Target, the ERP29 protein from Symbiodinium (possibly one domain of it): MWRLFAISALPAVAADYNVINLDNATFPLLVGRRDWPPLLVRFDREYPFGEKADAFKAVAAVVAKSGSNTLMASVGISTYGEKQNQDVARRFGFIPKDKEELETSDMDKLFPKILYFKPGDLEGQLYNGKVTKAGLLKFLGIEDKTCDVLTGEFCNEEQKGQLTSLSGKSPEELQQLLETLTKRSAQTLKKEERKEVEGTLAVLKKVLKAQKKAKKQ
Starting binder, a 67-residue minibinder: DDDDDDLTDDERDRRAARRIIRLIRELIRSGRRDPEIIRKIREQIQKLEGNPLLYNMAKDILEEVLQ

Structure prediction before any mutation:
């Protein structure tokens, strides 16, 4: 009972609204057409999670705001039931030579695989770098114009105001504020209050992360 | 829903394209003839009229599926 509730609470957060879901029927309709946008296609299990999945989702969000025509897509490979999309995996050589099909352990070991399809390209270019936001954006040649909490660059006026309100606070004050706002975000709030609390939390988390990174250097 | 009002035009168009591809899959699985699914696809394609690249892509895909 509790486990099902926790799973249900995550599906909307895990949804990749900037990522087109493809299967063996629709993948051939998009790939290889000369007049269509380039595609970056992730091959993985049906419901990927973890750092690499988060990176791909983050890249899709940046691309969607970048003015790039590149489309982000995903092919979910199933290792159970009707074993959907194993045929697409076979087409690109993702099934080990000594196997007839991918198994669940193969998905954890060998995936994600990421292919880039230029217009007219049926074979694709395998991405061989680390599956990170920075690595994929560099591969695509796309600049991340996310608000930089250290410089204020690319921040809107609301974010700049939030950075100003955090300015001058000690690391301990910032950590206490994080705890306080996290508590408030768990309470019932009016729409405007929730927007303000969650907006400040987002900026505050970035500031704390940037401070940790600066300390490691 | 309310989150759609905060989207850029490009984000909104990409979500429409995502919905169209899902509906195309459903159309193929239904035997390529379901008039209600075809209608839903055409409605989503109309939302892409401001994005010629995605609009033409979606129209071409639907025509190929229906031939």
């Amino acid at each position: 009972m509790w486990r099902l509730f926790a799973i249900s609470a995550l599906p909307a957060v895990a949804a990749d609204y900037n990522v087109i879901n493809l299967d063996n029927a629709t993948f051939p309709l998009l790939v290889g057409r000369r007049d269509w946008p380039p595609l970056l296609v992730r091959f993985d299990r049906e419901y990927p999670f973890g750092e690499k999945a988060d990176a791909f989702k983050a890249v899709a969000a940046v691309v969607a705001k970048s003015g790039s025509n590149t489309l982000m897509a995903s092919v979910g490979i199933s290792t159970y039931g009707e074993k959907q999309n194993q045929d697409v995996a076979r087409r690109f050589g993702f099934i080990p030579k000594d196997k007839e099909e991918l198994e669940t352990s193969d998905m954890d070991k060998l995936f994600p695989k990421i292919l880039y399809f230029k217009p007219g390209d049926l074979e694709g270019q395998l991405y061989n770098g680390k599956v990170t936001k920075a690595g994929l954006l560099k591969f695509l040649g796309i600049e991340d114009k996310t608000c930089d909490v250290l410089t204020g660059e690319f921040c809107n006026e609301e974010q700049k105001g939030q950075l100003t309100s955090l300015s001058g606070k000690s690391p301990e004050e910032l950590q206490q504020l994080l705890e306080t706002l996290t508590k408030r975000s768990a309470q019932t709030l009016k729409k405007e209050e929730r927007k303000e609390v969650e907006g400040t939390l987002a900026v505050l988390k970035k500031v704390l992360k940037a401070q940790k990174k600066a300390k490691k250097q | 829903d309310d989150d759609d009002d905060d989207l850029t035009d490009d984000e909104r168009d990409r979500r429409a394209a995502r919905r169209i591809i899902r509906l195309i899959r459903e159309l193929i699985r239904s035997g390529r003839r379901d008039p209600e699914i075809i209608r839903k696809i055409r409605e989503q394609i109309q939302k892409l009229e401001g994005n010629p690249l995605l609009y033409n892509m979606a129209k071409d895909i639907l025509e190929e599926v229906l031939q």

The structures and binding outcomes described here are all computed; none of them comes from an assay, so whether any of these designs really binds is unknown.

The binder meets the target with two helices. Along helix 1, Glu11 pairs with the target's Lys65, Arg14 lies on Val63 and Ala64 and hydrogen-bonds to the backbone of Ser68 and Thr70, and Arg15 and Arg18 cover Tyr17. Further along, Ile21 sits on Ile20, Thr26 and Leu30, while Arg25 and Arg29 face Asp23. Helix 3 is greasier: Leu53, Leu54, Met57 and Ile61 cover Trp36, Pro37, Leu71, Leu29 and Leu30, and Glu64 pairs with Arg33. The site therefore offers an oily patch, exposed backbone and a few charges. Each variant below is compared with the best design so far, which at first is the starting binder.

What happens to predicted affinity for the target when L53Y is introduced into the binder? Leu53, on helix 3, rests against the target's Pro37 and Asn69.

Affinity is predicted to fall, and by a large margin. Tyr53 still touches Pro37 but loses Asn69. Tyrosine is bulkier than leucine and carries a polar hydroxyl, so it probably suits this spot less well. The starting binder stays the best design so far.

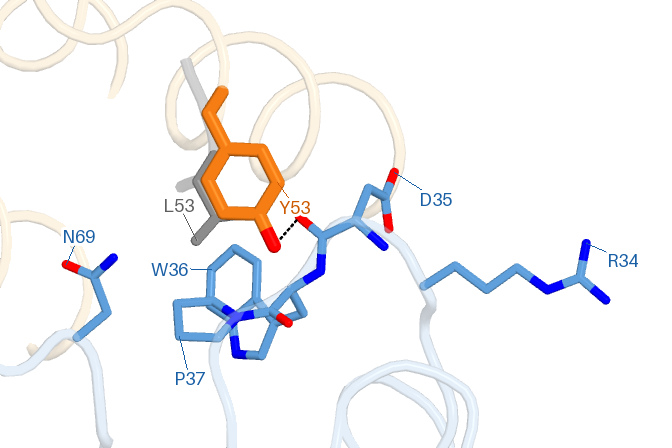
L53Y beside the target's Pro37 and Asn69, with the old side chain in gray, the new one in orange and the target's residues in blue. The close-ups each come from a single predicted structure, whose polar contacts are dashed; the text follows the consensus of the predictions, so the two can differ.

Classify the effect of D2L + E11Y + R18I on predicted interface affinity: enhancing, neutral, or detrimental? Asp2 has no steady contact with the target. Glu11 pairs with Lys65 and touches Ala64; Arg18 covers Tyr17, Val19 and Ile20 and hydrogen-bonds to the backbone of Val19.

Detrimental, according to the model. Leu2 still touches nothing, Tyr11 keeps only Ala64, and Ile18 reaches Asn18 and Ile20. A salt bridge and a hydrogen bond both disappear, which may explain the loss, though the three replacements can't be separated. The starting binder is kept.

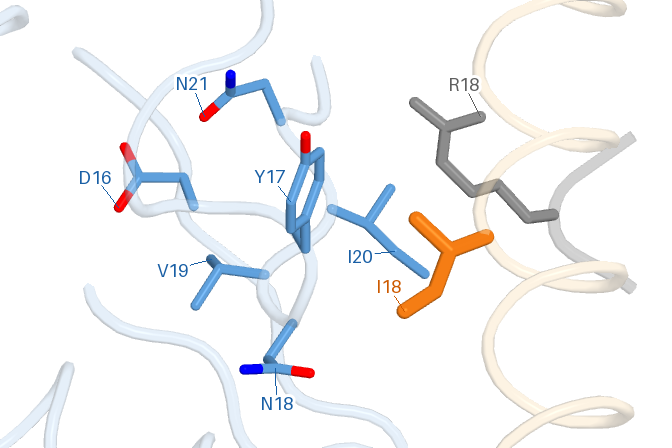
R18I near the target's Tyr17, Val19 and Ile20.

Does I21M weaken or strengthen predicted binding to the target? Ile21 is a helix 1 residue lying on the target's Ile20, Thr26 and Leu30.

It strengthens binding, the prediction says. Met21 stays on Ile20 and Thr26 but no longer touches Leu30, and Ile61 lets go of Leu30 too. Asp60 also ends up near the target's Asp35, a like charge. The contacts don't explain the gain; methionine's more flexible chain may simply settle better here. I21M is carried forward in the new best design so far.

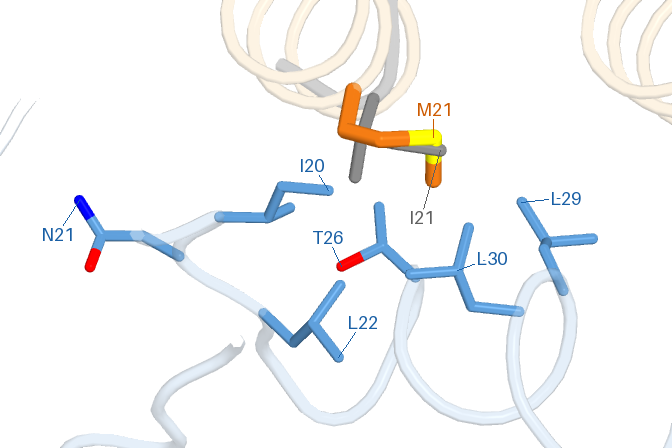
I21M near the target's Ile20, Thr26 and Leu30.

Does R14K + R15N + I24V improve predicted binding, or is it a liability? Arg14 lies on Val63 and Ala64 and hydrogen-bonds to the backbone of Ser68 and Thr70. Arg15 covers Tyr17, and Ile24 only grazes Thr26 and Leu29.

It's a liability, and a large one by prediction. The model no longer places the binder with confidence, so there are no new contacts to read. Lysine keeps arginine's charge but not its broad, many-handed end group, and asparagine is shorter and uncharged; either change could matter, and the combination doesn't say which. The I21M design remains the one to beat.

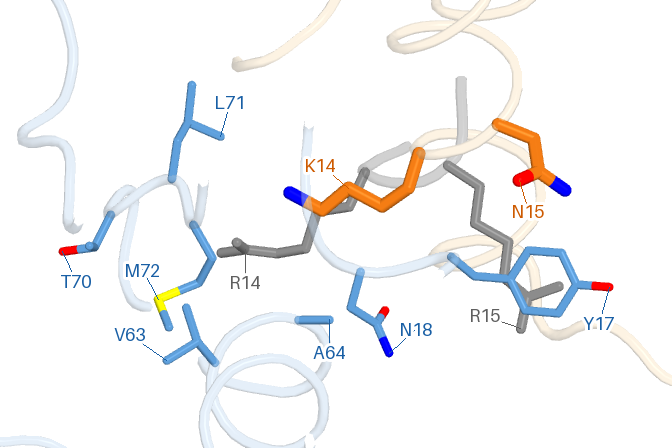
R14K and R15N near the target's Tyr17, Val63, Ala64 and Thr70.

Is the binder predicted to bind better or worse after D5W + T8V + M57Y? Asp5 has no steady contact with the target, Thr8 just brushes Ala64, and Met57, on helix 3, lies against Trp36.

Much worse, apparently, as far as the computation can tell. Once again no placement on the target is trustworthy, so the cause can't be read from contacts. Two of the replacements put greasy side chains in a loop near the binder's start, and the third puts a stiffer ring where methionine was; none can be blamed alone. The best design so far doesn't change.

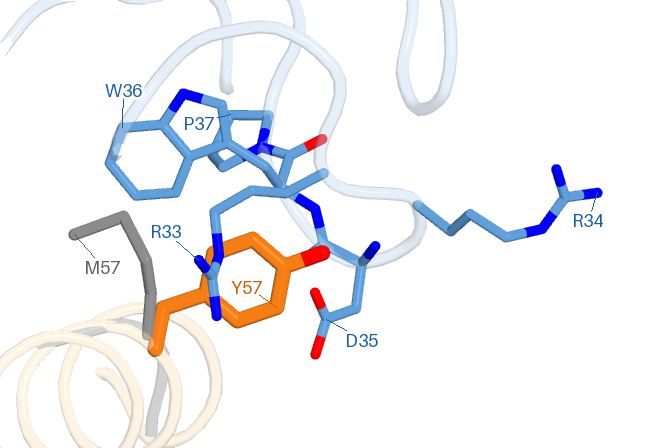
M57Y near the target's Trp36 and Pro37, with the variant laid onto the earlier design's pose.

What happens to predicted affinity for the target when D10E is introduced into the binder? Asp10, near the start of helix 1, makes only light contact with Ala64 and Gly67.

Affinity is expected to hold steady. Glu10 lies more firmly on Ala64 and hydrogen-bonds to the backbone of Gly67. The charge is the same and the chain slightly longer, so the extra reach seems to add little at this edge of the site. The replacement isn't carried forward.

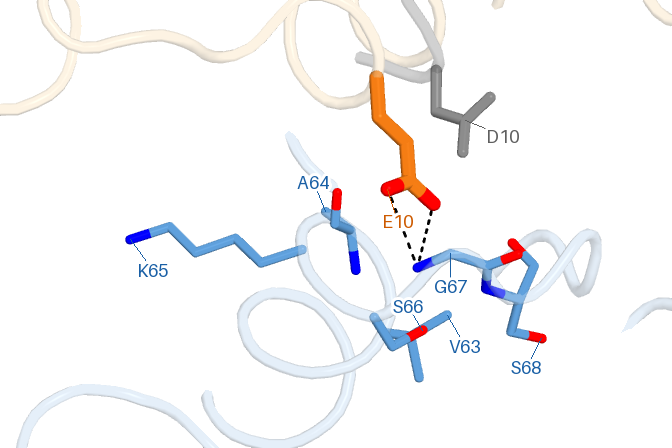
D10E near the target's Ala64 and Gly67.

Classify the effect of R14E + R15F + R29K on predicted interface affinity: enhancing, neutral, or detrimental? Arg14 holds Val63, Ala64 and the backbone of Ser68 and Thr70; Arg15 covers Tyr17; Arg29 forms a salt bridge with Asp23.

Strongly detrimental, in the model's estimate. The binder loses its confident placement, leaving no new contacts to compare. Glutamate reverses the charge at position 14 and phenylalanine removes it at position 15, so the loss may come from either or both. The I21M design stays in front.

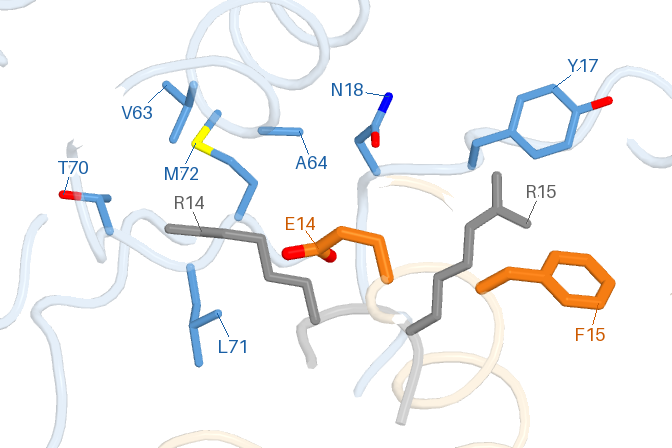
R14E and R15F near the target's Tyr17, Val63, Ala64 and Thr70.

Does D10V + R14F + R29K weaken or strengthen predicted binding to the target? Asp10 grazes Ala64 and Gly67, Arg14 makes the contacts just described, and Arg29 pairs with Asp23.

It weakens binding greatly, by prediction. Yet this variant is placed on the target, and it gains oily contacts: Phe14 covers Asn18, Ile20, Ala64 and Leu71, Val10 lies on Ala64, and Leu7 reaches Tyr17. Lys29 touches nothing steadily. What goes missing is Arg14's hydrogen bonding to Ser68 and Thr70, which greasy contact probably doesn't replace. The best design so far is unchanged.

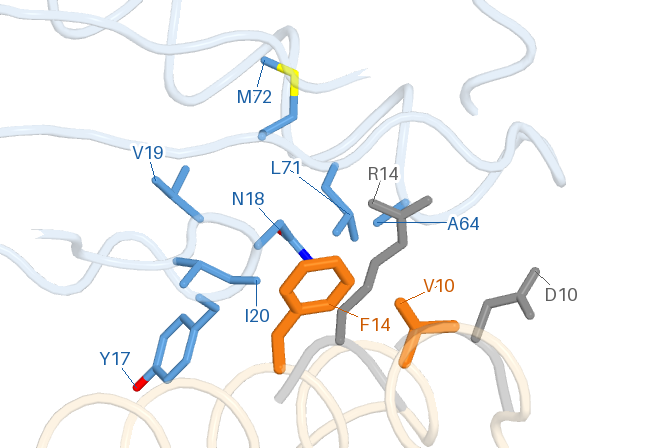
R14F and D10V near the target's Asn18, Ile20, Ala64 and Leu71.

Does D6G improve predicted binding, or is it a liability? Asp6 sits in the loop before helix 1 and has no steady contact with the target.

Neither; it's predicted to be neutral. Gly6 touches nothing either, so the interface has no obvious reason to respond. On its own, the replacement isn't kept.

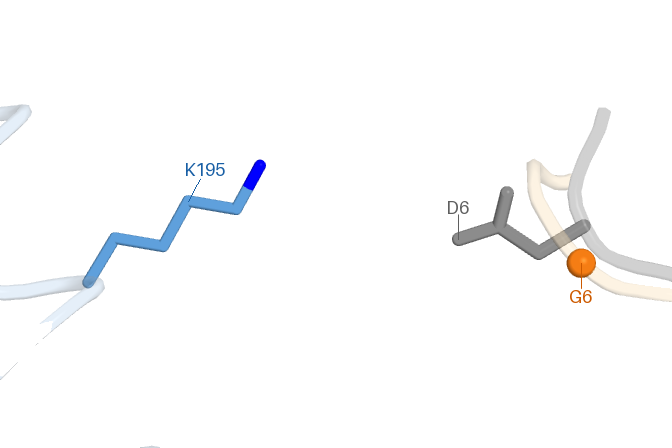
D6G, with the target's Lys195 drawn nearby.

Is the binder predicted to bind better or worse after R25A? Arg25, on helix 1, lies against the target's Asp23.

Far worse, the computation suggests. The confident placement is lost, and this time a single replacement is responsible. Alanine is small and uncharged, so it can't offer Asp23 the opposite charge that arginine does, a likely reason for the loss. Arg25 stays.

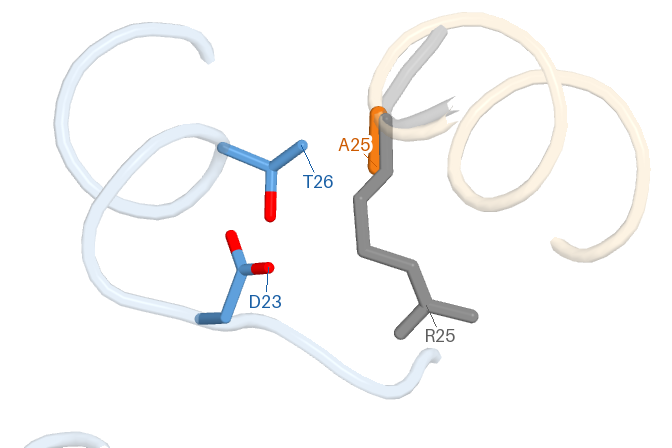
R25A near the target's Asp23 and Thr26, with the variant laid onto the earlier design's pose.

What happens to predicted affinity for the target when D10I + A17I + M57Y is introduced into the binder? Asp10 and Ala17 make only light contact, with Ala64 and Gly67 and with Ile20 respectively; Met57 lies on Trp36.

Affinity falls, in the model's view. Ile10 now rests on Gly67, Ile17 on Ile20 and Tyr57 on Trp36, while Ile61 gains Arg33. Against that, Arg29 loses its salt bridge with Asp23 and Leu53 loses Asn69. Added oily surface perhaps doesn't repay those losses, but the three replacements can't be told apart. The I21M design still leads.

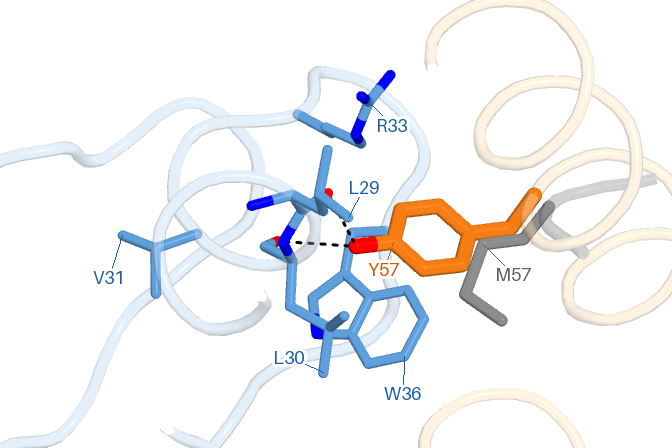
M57Y near the target's Leu30, Arg33 and Trp36.

Classify the effect of R29K on predicted interface affinity: enhancing, neutral, or detrimental? Arg29 forms a salt bridge with the target's Asp23.

Neutral, by the model's reckoning. Lys29 barely reaches Asp23, though it keeps the positive charge, and Ile61 picks up Arg33. This salt bridge seems to count for little, perhaps because Arg25 also faces Asp23. It also makes R29K an unlikely culprit in the two earlier variants that carried it. The replacement isn't adopted.

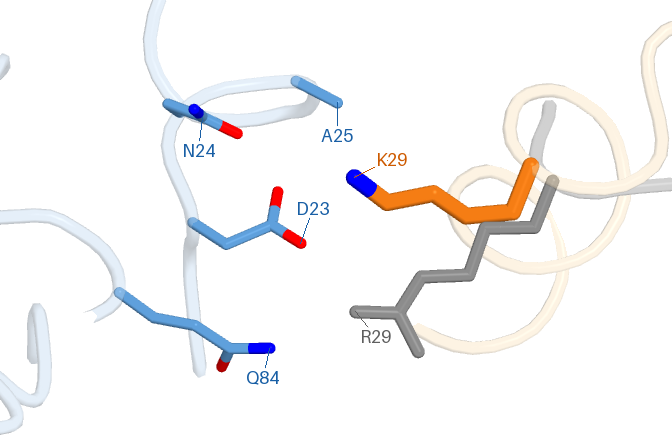
R29K near the target's Asp23 and Ala25.

Does D6G + A17V + D60E weaken or strengthen predicted binding to the target? Asp6 touches nothing, Ala17 only brushes Ile20, and Asp60, on helix 3, sits close to the like-charged Asp35.

It strengthens binding, according to the prediction. Val17 now lies properly on Ile20, and Glu60 forms a salt bridge with Arg33 and both touches and hydrogen-bonds to Trp36. Met21 gains Leu22 as well. Glutamate's extra length probably helps it reach a partner of opposite charge. Since D6G alone is neutral, the gain more likely involves A17V, D60E or both, but nothing separates those two. All three replacements are carried forward with I21M in the new best design so far.

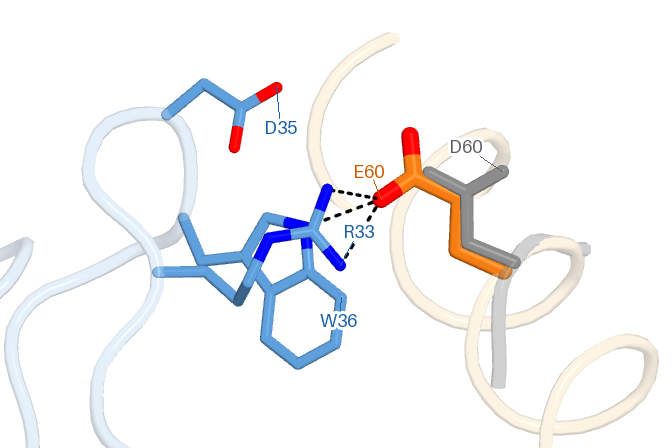
D60E near the target's Arg33, Asp35 and Trp36.

Does M57W improve predicted binding, or is it a liability? In the current design Met57 touches Leu30, Trp36, Pro37 and Leu71.

It's a liability, the model predicts. Trp57 keeps Leu30 and Trp36 and gains Arg33, but gives up Pro37 and Leu71. Its neighbors suffer too: Leu53 loses Asn69, Leu54 loses Leu71, and Glu60 loses its hydrogen bond to Trp36. The large, rigid ring probably crowds a place that slim methionine fills well. Met57 is retained.

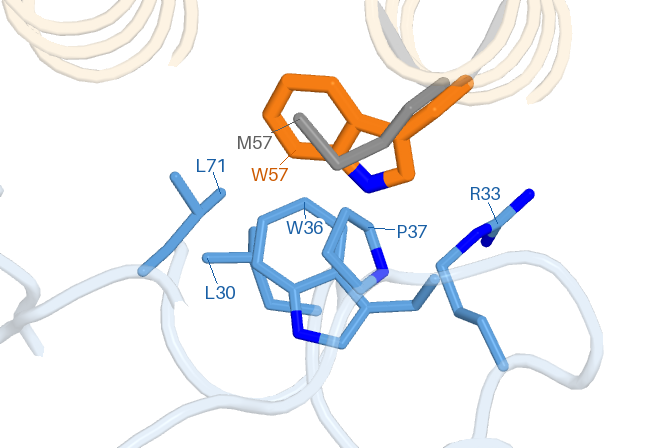
M57W near the target's Leu30, Trp36, Pro37 and Leu71.

Is the binder predicted to bind better or worse after E11S + R15L + R25E? Glu11 lies on Ala64 and Lys65, Arg15 on Tyr17, and Arg25 on Asp23.

Worse, apparently, though this too is only modelled. The binder shifts on the target. Ser11 hydrogen-bonds to the backbone of Ser66, Leu15 finds no steady partner, and Glu25 faces Asp23 with a like charge while touching Thr26. Arg14 trades Thr70's backbone for that of Ala64 and Ser66. Repulsion at Asp23 is a plausible contributor, but the three replacements come together. The best design so far holds its place.

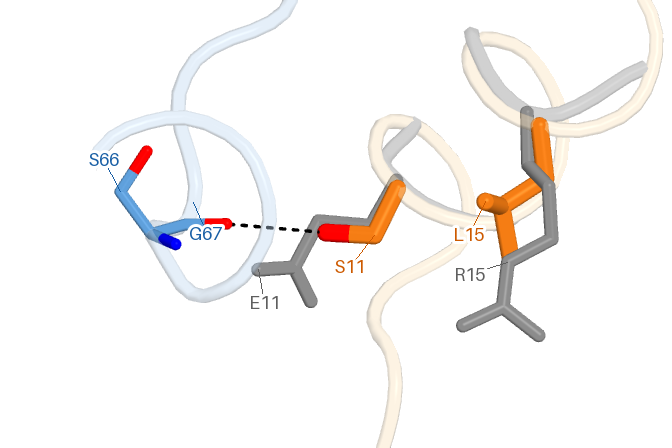
E11S and R15L near the target's Ser66 and Gly67, with the old binder laid onto the new pose.

What happens to predicted affinity for the target when D2T + I28Y + I61L is introduced into the binder? Asp2 touches nothing, Ile28 lies on Ala25, and Ile61 lies on Leu29 and Trp36.

Affinity is predicted to hold steady. Thr2 remains idle, Tyr28 adds Leu29 to Ala25, and Leu61 adds Leu30. Meanwhile Met57 loses Leu30, Val65 loses Leu29, and Glu60 loses its salt bridge with Arg33. Gains and losses may roughly cancel. The replacements aren't carried forward.

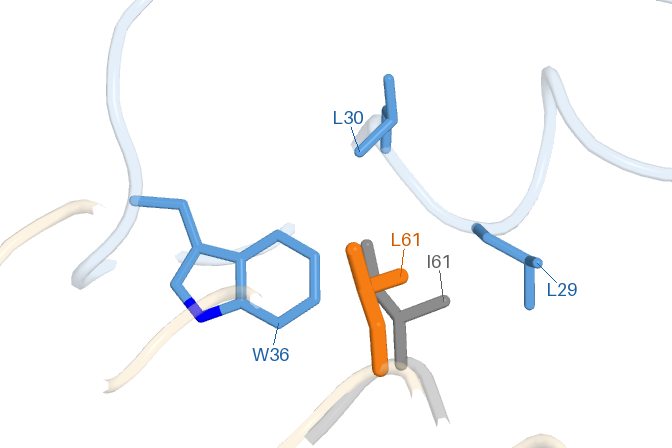
I61L near the target's Leu29, Leu30 and Trp36.

The overall best is therefore the design carrying D6G + A17V + I21M + D60E, predicted to bind far better than the starting binder: DDDDDGLTDDERDRRAVRRIMRLIRELIRSGRRDPEIIRKIREQIQKLEGNPLLYNMAKEILEEVLQ

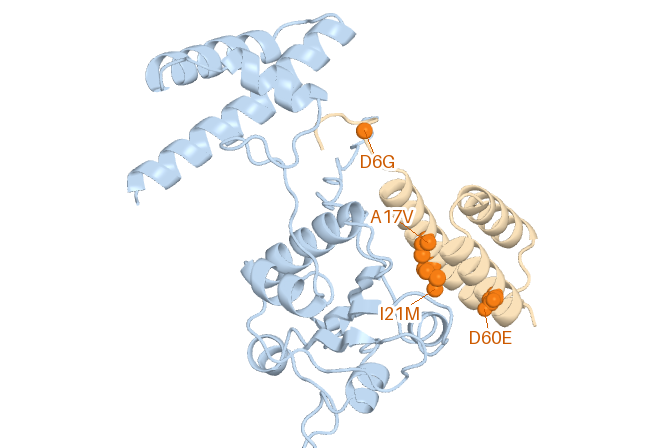
The whole final complex, with the target in pale blue, the binder in pale orange and the side chains that differ from the start as orange spheres.

What does this target want from a binder? On helix 1, the predictions favor a positive charge at position 25, facing Asp23: alanine alone is very costly there, and glutamate appears in a losing combination. They also favor arginine at 14, 15 and 18, where side chains can cover Tyr17 and Ala64 and hydrogen-bond to exposed backbone. Every replacement tried at those three positions loses, though always in company, so the individual costs stay uncertain. The same caution applies to Glu11, next to Lys65. Position 21 is predicted to prefer flexible methionine to isoleucine. Valine at 17 suits Ile20, but its share of the credit is unsettled, and isoleucine there appears only in a losing combination.

On helix 3, the oily patch around Trp36, Pro37 and Leu71 favors slim, greasy side chains: leucine at 53 and methionine at 57. Aromatic rings are best avoided at both, since tyrosine at 53 and tryptophan at 57 are each predicted to lose alone. Glutamate at 60 is favored for its reach to Arg33 and Trp36, with its credit shared. Other places are forgiving: aspartate or glutamate at 10, arginine or lysine at 29, and aspartate or glycine at 6 are predicted to do about equally well. More contact isn't automatically better here; the predictions favor keeping the well-placed charges and hydrogen bonds before adding grease.